The target is an acyl-CoA thioesterase from Streptomyces tsukubensis, a member of the enzyme family that splits acyl-CoA into a free acid and coenzyme A. The site spans a strand, the loop that follows it and the start of a nearby helix.

Target sequence: MAPYTFPCRLRWSDMDMNRHINNALYATFLEESRLSMFADLVPEDPRVRMVNNFLVAEQSMKFTRQLVYRPEPVSVIMSVAEVRAAAFTLECEIRDEEHTYLTAETLIVAFDLAMNRVRRLTDGEIRSLSRYQG

The starting design is a 70-residue minibinder: GLTLREVMQRLIDNGYPPSYLYRNDDNEEVPVEYTVKYRFYRDDDGRLWLKATVYDADGNIVVIEYYRVS

Modelled complex:
């Protein structure tokens, strides 16, 4: 299986007073990459989306190198590390050809918004996630 | 609700994590690795909280912060 790769564009305004991309934005980069990956996997039926959702339960981000603005995107590389009955783990890396800037692990839990509780992953969701299992 | 970006920004505004560049004895800028871990939980009243833990490069805890999400 191959990981999912999201090209992440930077903005000049993303730099903070230290003249590096603000570390707070990495959480946003990771989130947008997840949504991009999931958009190709989940039907657009509003009734299904209203009751079947995903929540981040835990996230660990390791900052290894400062990122400076450049016009070329960085890559967010995501693979599914483990799939459980009601949860899965994404292993993420933000990098270019020369450097890794951040690694992350994100624990995602399937959630039923109508019942306000954890739910099982559907068979369709498990099949979709398997495309990116390392 | 409160996003992980907003939590990270609050940590930065409070001085956590520390600056991850320093100059060594040869006046070269070197990165300082650190890790931030987030865990969500609900208290007995059903309120949603986020526990943020910052680790240094050696894996030592340098700060723990709690944020009310809802």
């Amino acid at each position: 299986m191959a990981p999912y790769t999201f090209p992440c564009r930077l903005r000049w305004s993303d730099m903070d007073m230290n003249r590096h991309i603000n570390n707070a934005l990495y959480a946003t980069f990771l989130e947008e990459s997840r949504l991009s990956m999931f958009a190709d996997l989940v039907p657009e039926d509003p009734r299904v989306r209203m009751v079947n959702n995903f929540l981040v339960a835990e996230q660990s981000m390791k900052f290894t190198r400062q990122l400076v603005y450049r016009p070329e995107p960085v890559s967010v590389i995501m693979s599914v590390a483990e799939v459980r009955a009601a949860a899965f783990t994404l292993e993420c890396e933000i990098r270019d050809e020369e450097h890794t800037y951040l690694t992350a692990e994100t624990l995602i839990v399937a959630f039923d918004l109508a019942m306000n509780r954890v739910r099982r992953l559907t068979d369709g969701e498990i099949r979709s996630l398997s495309r990116y299992q390392g | 609700g409160l996003t992980l970006r907003e939590v990270m920004q609050r940590l930065i505004d409070n001085g956590y994590p520390p600056s991850y560049l320093y100059r060594n004895d040869d006046n070269e800028e070197v990165p300082v690795e650190y890790t931030v871990k987030y865990r969500f939980y609900r208290d007995d009243d059903g309120r949603l909280w986020l526990k943020a833990t910052v680790y240094d490069a050696d894996g030592n805890i340098v700060v723990i912060e709690y944020y009310r999400v809802s």

The binder's third strand pairs with the target strand running from Val56 to Phe63, while its first helix lies against the target's Asn22 to Leu25. Every structure and outcome here is computed, and none has been tested in the lab.

## Position 38

What does Tyr38Ile do in the binder's pairing strand? It is expected to enhance affinity, and it is carried forward. Tyrosine rests against the target's Gln59 and Met61, while isoleucine keeps only the backbone hydrogen bond to Gln59. Lost packing does not explain a gain, though isoleucine's branched side chain generally suits a strand.

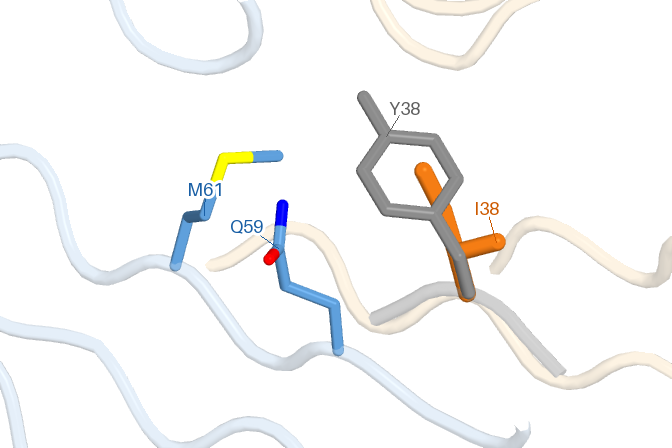
Tyr38Ile beside the target's Gln59 and Met61, with the old side chain in gray, the new one in orange and target residues in blue. Throughout, dashed lines are the polar contacts of just the one model drawn; a bond that most other predictions lack is treated as absent in the text.

## Position 5

How does Arg5Met fare in the first helix? Predicted affinity hardly moves, so arginine stays. Methionine still touches the target's Ala24 but gives up Leu25. Neither that contact nor the positive charge seems essential.

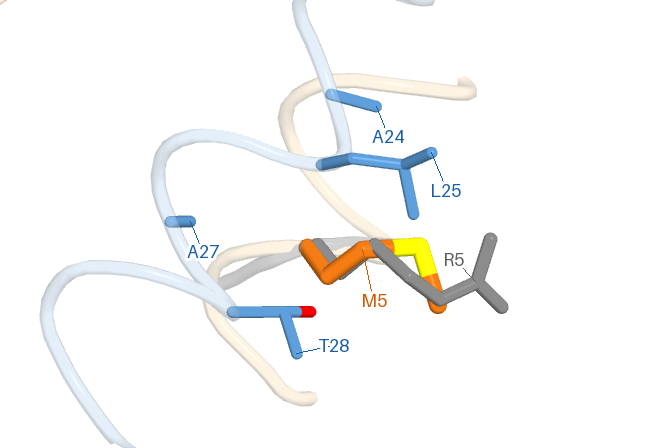
Arg5Met near the target's Ala24, Leu25, Ala27 and Thr28.

## Positions 5, 8 and 34

What happens with Arg5Leu/Met8Lys/Tyr34Arg? Predicted affinity falls sharply, and the variant has no reliable placement on the target. In the best design so far, Met8 nestles against the target's Ala24, Met61 and Phe63, while Tyr34, in the pairing strand, leans on Phe63 and hydrogen-bonds to Asn23. Putting charges on this greasy patch is probably costly, but the three replacements cannot be judged separately.

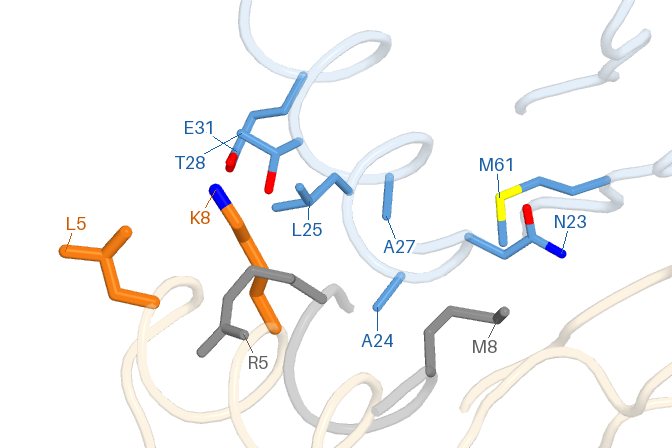
Met8Lys and Arg5Leu, laid onto the earlier design's pose, near target residues including Ala24, Leu25 and Met61.

## Position 9

What about Gln9Phe, further along the helix? The calculation disfavors it. Glutamine hydrogen-bonds to the target's Asn22, whereas phenylalanine can only lie against Asn22 and Ala24. The binder's Arg5 also loses touch with Ala24. A ring appears to be a poor trade for a polar partner to the asparagine.

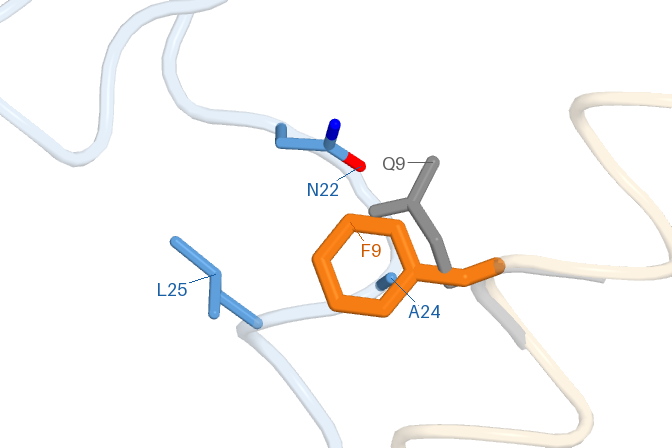
Gln9Phe beside the target's Asn22, Ala24 and Leu25.

## Positions 8, 9 and 20

How does the binder respond to Met8Ile/Gln9Val/Tyr20Ile? It is predicted to bind worse. Ile8 keeps the target's Ala24 and Met61 but misses Phe63, and Val9 grazes Ala24 with no bond to Asn22. In a binder loop, Ile20 drops tyrosine's contact with the target's Gln66. The binder's Ile12 also leaves Asn23 and Ala24, so the short, branched side chains may seat the helix less well.

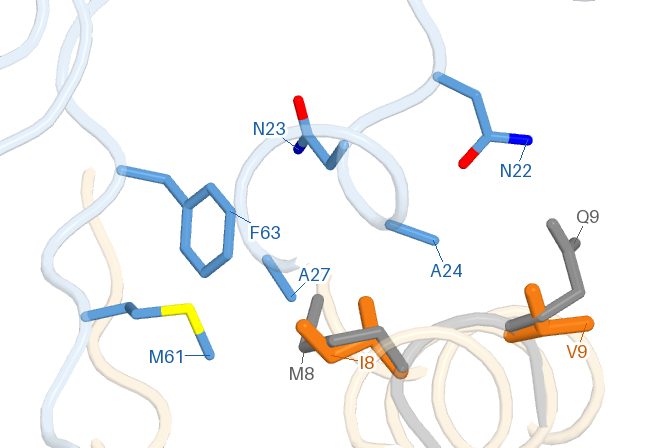
Met8Ile and Gln9Val near the target's Asn22, Asn23, Ala24, Met61 and Phe63.

## Positions 17, 20 and 69

What comes of three loop replacements, Pro17Val/Tyr20Ser/Val69Ala? The variant comes out ahead in the prediction and becomes the best design so far. Ser20 keeps the contact with the target's Gln66 and adds a hydrogen bond involving the backbone. Positions 17 and 69 have no lasting target contact before or after.

Elsewhere, the binder's Pro31 meets the target's Arg65, and its Lys37 forms a salt bridge with Glu58. A subtle reseating may be responsible, with no single replacement able to claim the credit.

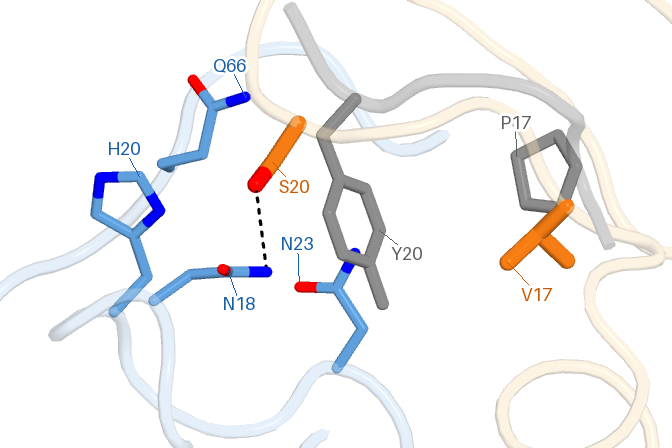
Tyr20Ser and Pro17Val near the target's Asn18, His20, Asn23 and Gln66.

## Positions 4, 8 and 20

What is the effect of Leu4Phe/Met8Phe/Ser20Gln? The set is expected to reduce affinity. In the helix, Phe4 spreads across the target's Val56 to Gln59, where leucine meets only Gln59, and Phe8 keeps methionine's partners. Gln20 adds a hydrogen bond to the target's Asn23. However, the binder's Arg5 loses Ala24 and its Phe40 loses Val56. The larger rings may be displacing their neighbors, so added contact need not mean a better fit.

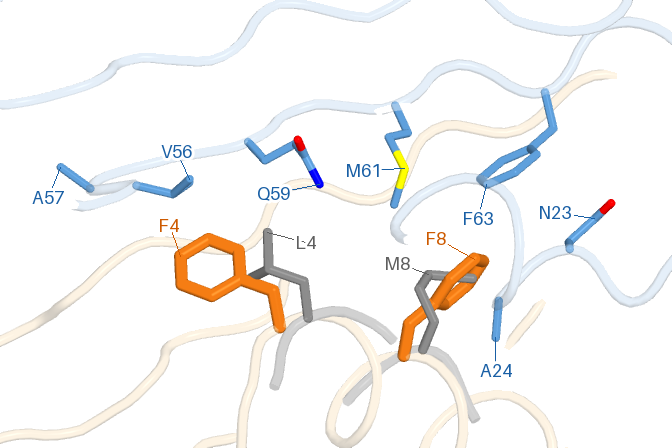
Met8Phe and Leu4Phe near target residues including Ala24, Val56, Gln59, Met61 and Phe63.

## Positions 5, 38 and 39

Where does Arg5Tyr/Ile38Tyr/Arg39Tyr lead? Predicted affinity falls, and the binder shifts on the target. Tyr5 reaches the target's Leu25 as well as Ala24, but Tyr38 now pairs with Ala57 instead of Gln59, and Tyr39 loses arginine's contact with Glu58. The binder's Met8 also leaves Phe63. Together, the rings seem to push the strand out of its former alignment.

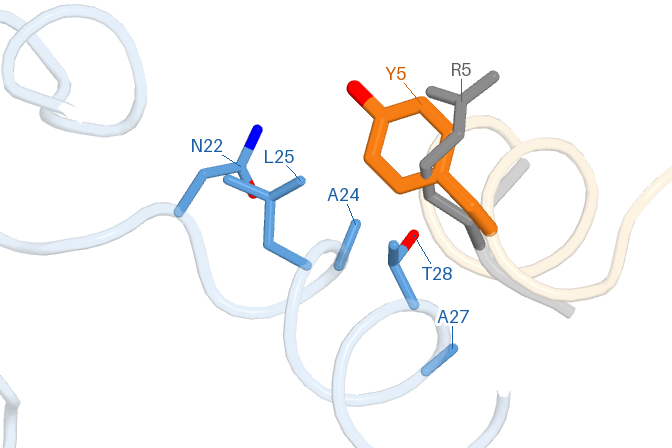
Arg5Tyr near the target's Asn22, Ala24, Leu25, Ala27 and Thr28.

## Positions 8 and 31

How does Met8Gln/Pro31Glu compare? The prediction puts it level with the best design so far, and it is not kept. Gln8 holds on to the target's Ala24 and Phe63 but loses Asn23 and Met61. Glu31, in the binder's second strand, adds a salt bridge to the target's Arg65. A loss and a gain may cancel, or both may matter little.

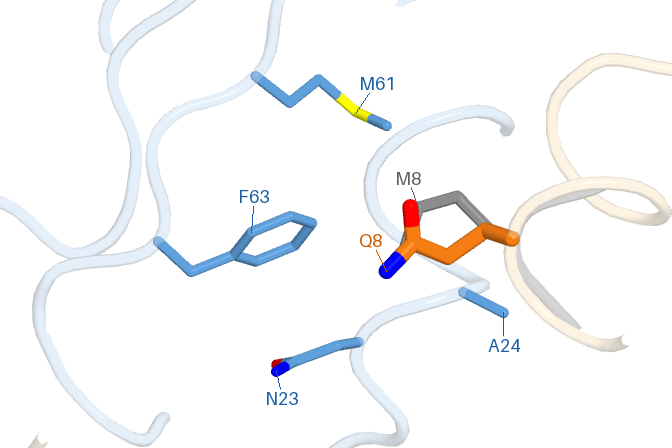
Met8Gln beside the target's Asn23, Ala24, Met61 and Phe63.

## Positions 9, 34 and 38

What does the calculation make of Gln9Tyr/Tyr34Ser/Ile38Lys? It strongly disfavors the variant and finds no trustworthy binding arrangement. The replacements remove the glutamine that bonds to the target's Asn22 and the ring that covers Phe63, and they put a charge in the pairing strand. Serine is too small to do tyrosine's job, though it may be only part of the cause.

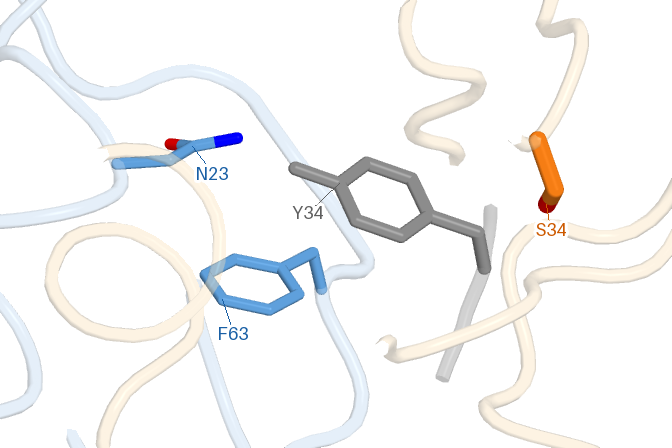
Tyr34Ser, laid onto the earlier design's pose, with the target's Asn23 and Phe63.

## Positions 32 and 62

What follows from Val32Gln/Val62Leu? Predicted affinity rises, and both replacements are carried forward. In the loop before the pairing strand, Val32 brushes the target's Phe63 and Gln66, and glutamine brushes only Phe63. Binder position 62, in the fifth strand, stays clear of the target. The binder's Pro31 picks up Gln66, but the contacts explain little, and the benefit may lie within the binder's own fold.

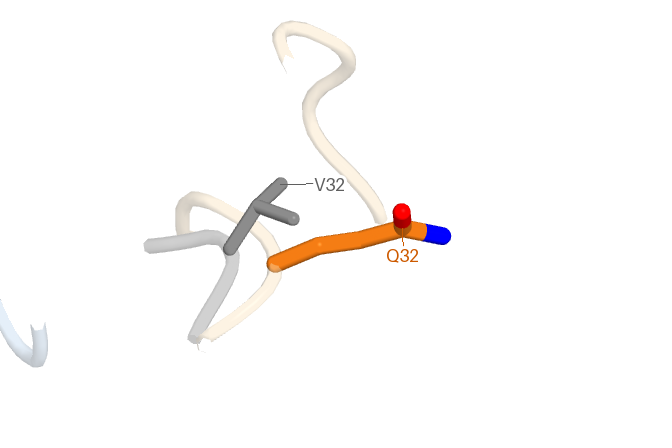
Val32Gln, with no target residue close enough to be drawn.

## Position 33

What does Glu33Leu change, next door in that loop? The variant comes out behind in the prediction. Glutamate makes a salt bridge with the target's Lys62 and rests against Thr64. Leucine loses both partners and only skims Phe63, so leaving that pair of residues uncovered is the likely cost.

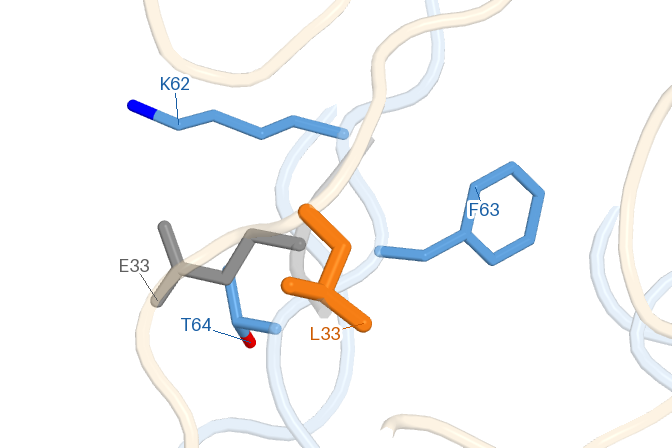
Glu33Leu near the target's Lys62, Phe63 and Thr64.

## Positions 4, 33 and 34

How does Leu4Gln/Glu33Asp/Tyr34Lys turn out? It is predicted to bind much worse. Gln4 hydrogen-bonds to the target's Gln59, and Asp33 and Lys34 make backbone bonds to Phe63. But the shorter aspartate lacks glutamate's hold on Lys62 and Thr64, while lysine neither covers Phe63 nor bonds to Asn23. Backbone pairing apparently cannot make up for these side chains.

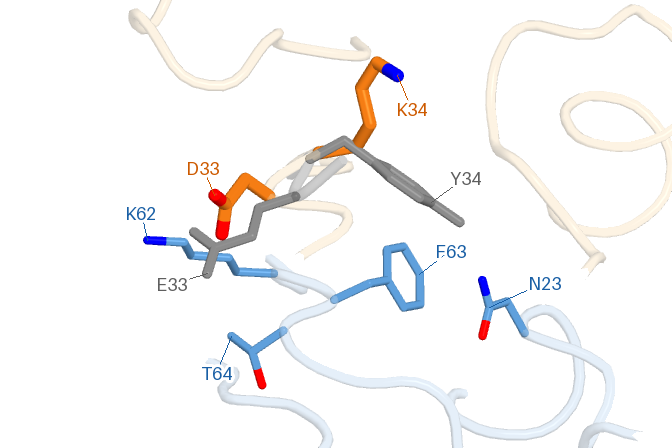
Tyr34Lys and Glu33Asp near the target's Asn23, Lys62, Phe63 and Thr64.

## Positions 34 and 40

What about Tyr34Met/Phe40Ile, at opposite ends of the paired stretch? The pair is expected to reduce affinity. Met34 still covers the target's Phe63 but has no hydrogen bond to Asn23. Ile40 keeps Ala57 and lets go of Val56. Both backbone bonds survive, which suggests that one or both aromatic side chains offer something these hydrophobic substitutes lack.

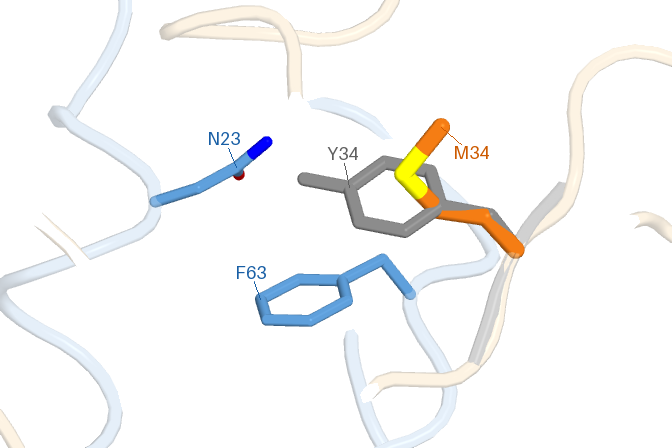
Tyr34Met beside the target's Asn23 and Phe63.

## Position 35

Does Thr35Val make a difference in the pairing strand? The calculation shows no real preference, so threonine remains. It sits lightly against the target's Ser60, Met61 and Lys62, while valine settles on Lys62. The two are similar in shape, and the hydroxyl seems dispensable.

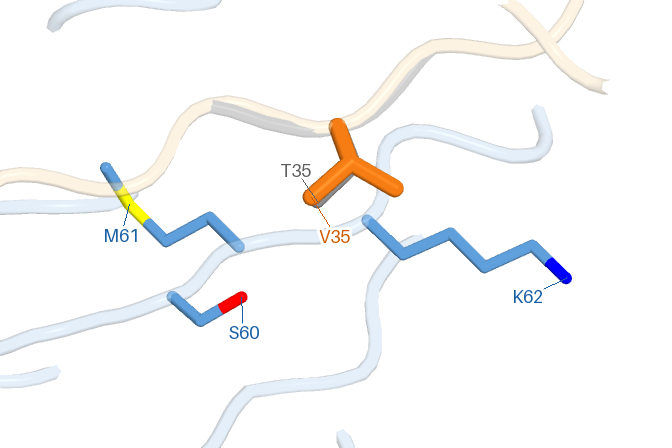
Thr35Val beside the target's Ser60, Met61 and Lys62.

## Positions 9, 33 and 34

What results from Gln9Arg/Glu33His/Tyr34Glu? Predicted affinity drops steeply. Arg9 has only glancing contact with the target's Asn22 and Ala24, and His33 with Lys62 and Phe63, so the earlier hydrogen bond and salt bridge are gone. Glu34 retains just the backbone bond to Phe63. A charge again looks ill-suited to that aromatic surface, although all three losses could contribute.

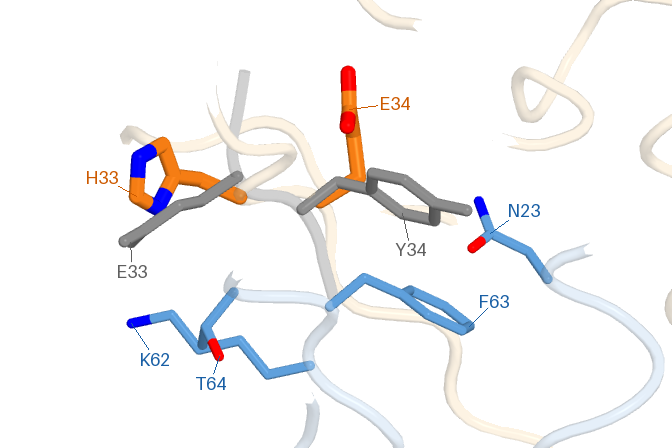
Tyr34Glu and Glu33His near the target's Asn23, Lys62, Phe63 and Thr64.

## Position 33 with isoleucine

How does Glu33Ile fare? Predicted affinity is essentially unchanged, and glutamate stays. Isoleucine cannot form a salt bridge, yet unlike leucine it lies against the target's Lys62 and Thr64. Staying in contact with these residues appears to matter more than carrying a negative charge.

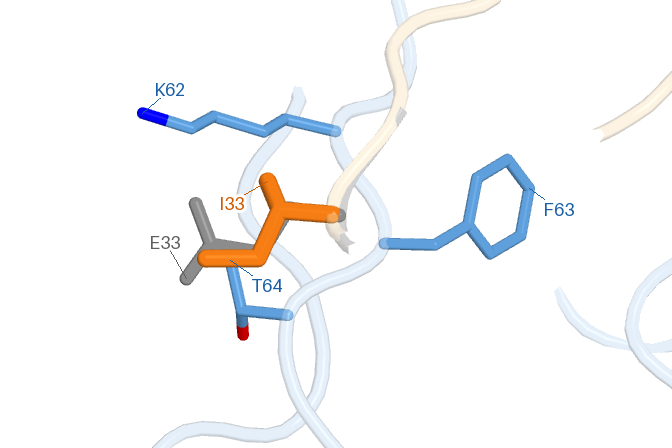
Glu33Ile near the target's Lys62, Phe63 and Thr64.

## Position 38 with glutamine

What does Ile38Gln do in the pairing strand? It comes out about even in the prediction and is not adopted. The backbone bond to the target's Gln59 persists, while the binder's Leu4 moves from Gln59 to Val56. Since glutamine serves as well as isoleucine, the earlier gain may owe more to removing tyrosine's bulk than to branching.

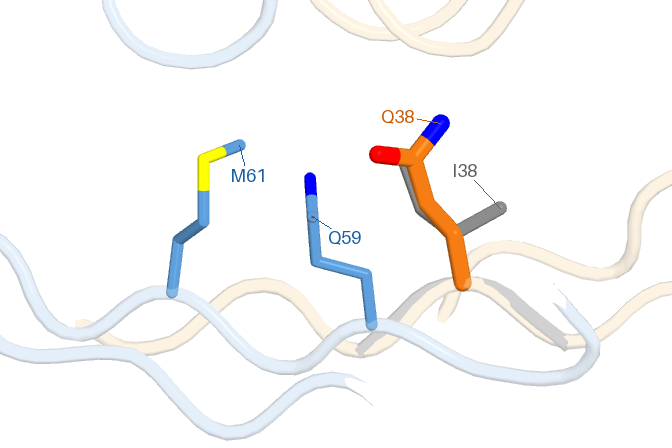
Ile38Gln beside the target's Gln59 and Met61.

## Position 31

What happens with Pro31Tyr in the second strand? The variant is predicted to bind about as well, so proline is retained. Both side chains rest against the target's Arg65 and Gln66. The binder's Arg5 gains Leu25 and its Leu21 gains Gln66, to no evident benefit. This edge of the site seems tolerant.

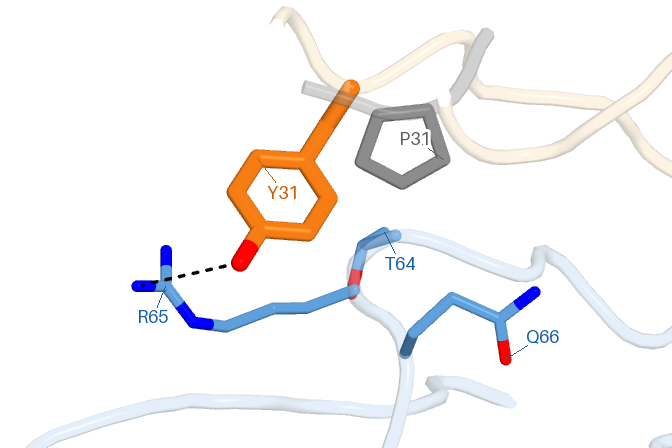
Pro31Tyr near the target's Thr64, Arg65 and Gln66.

## What this target wants

The best design overall carries Pro17Val/Tyr20Ser/Val32Gln/Tyr38Ile/Val62Leu/Val69Ala. It is predicted to bind far better than the start, and its interface is modelled with confidence.

Final sequence: GLTLREVMQRLIDNGYVPSSLYRNDDNEEVPQEYTVKIRFYRDDDGRLWLKATVYDADGNILVIEYYRAS

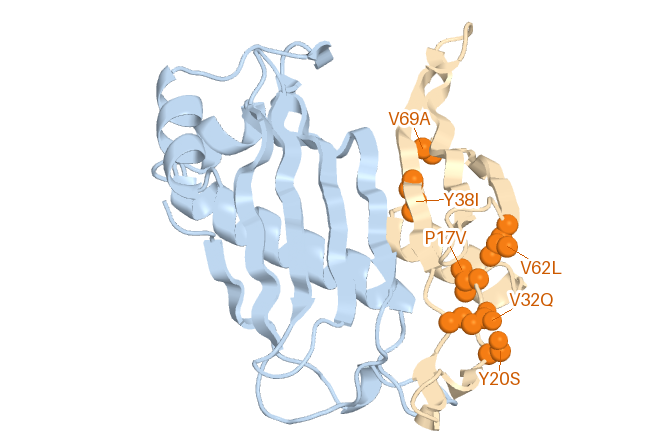
The final complex, with the target in pale blue, the binder in pale orange and side chains that differ from the start as orange spheres.

The predictions favor a binder that extends the target's sheet, with binder positions 34, 36, 38 and 40 pairing with the target's Phe63, Met61, Gln59 and Ala57. Tyrosine is preferred at 34, where it both covers Phe63 and bonds to Asn23. Every variant without it falls behind, though each carries other replacements too. Position 38 suits isoleucine or glutamine better than tyrosine, Phe40 covers Val56 and Ala57, and position 33 needs to meet Lys62 and Thr64, as glutamate and isoleucine do.

On the binder's helix, the calculations favor a polar Gln9 facing the target's Asn22 and a flexible, uncharged side chain such as Met8 over Ala24, Met61 and Phe63. Binder positions 5, 31 and 35 allow some variation, and replacements with little direct contact can be worth exploring. The predictions argue against charges near the target's Phe63, extra aromatic bulk along the helix and pairing strand, and anything that disturbs the strand's alignment.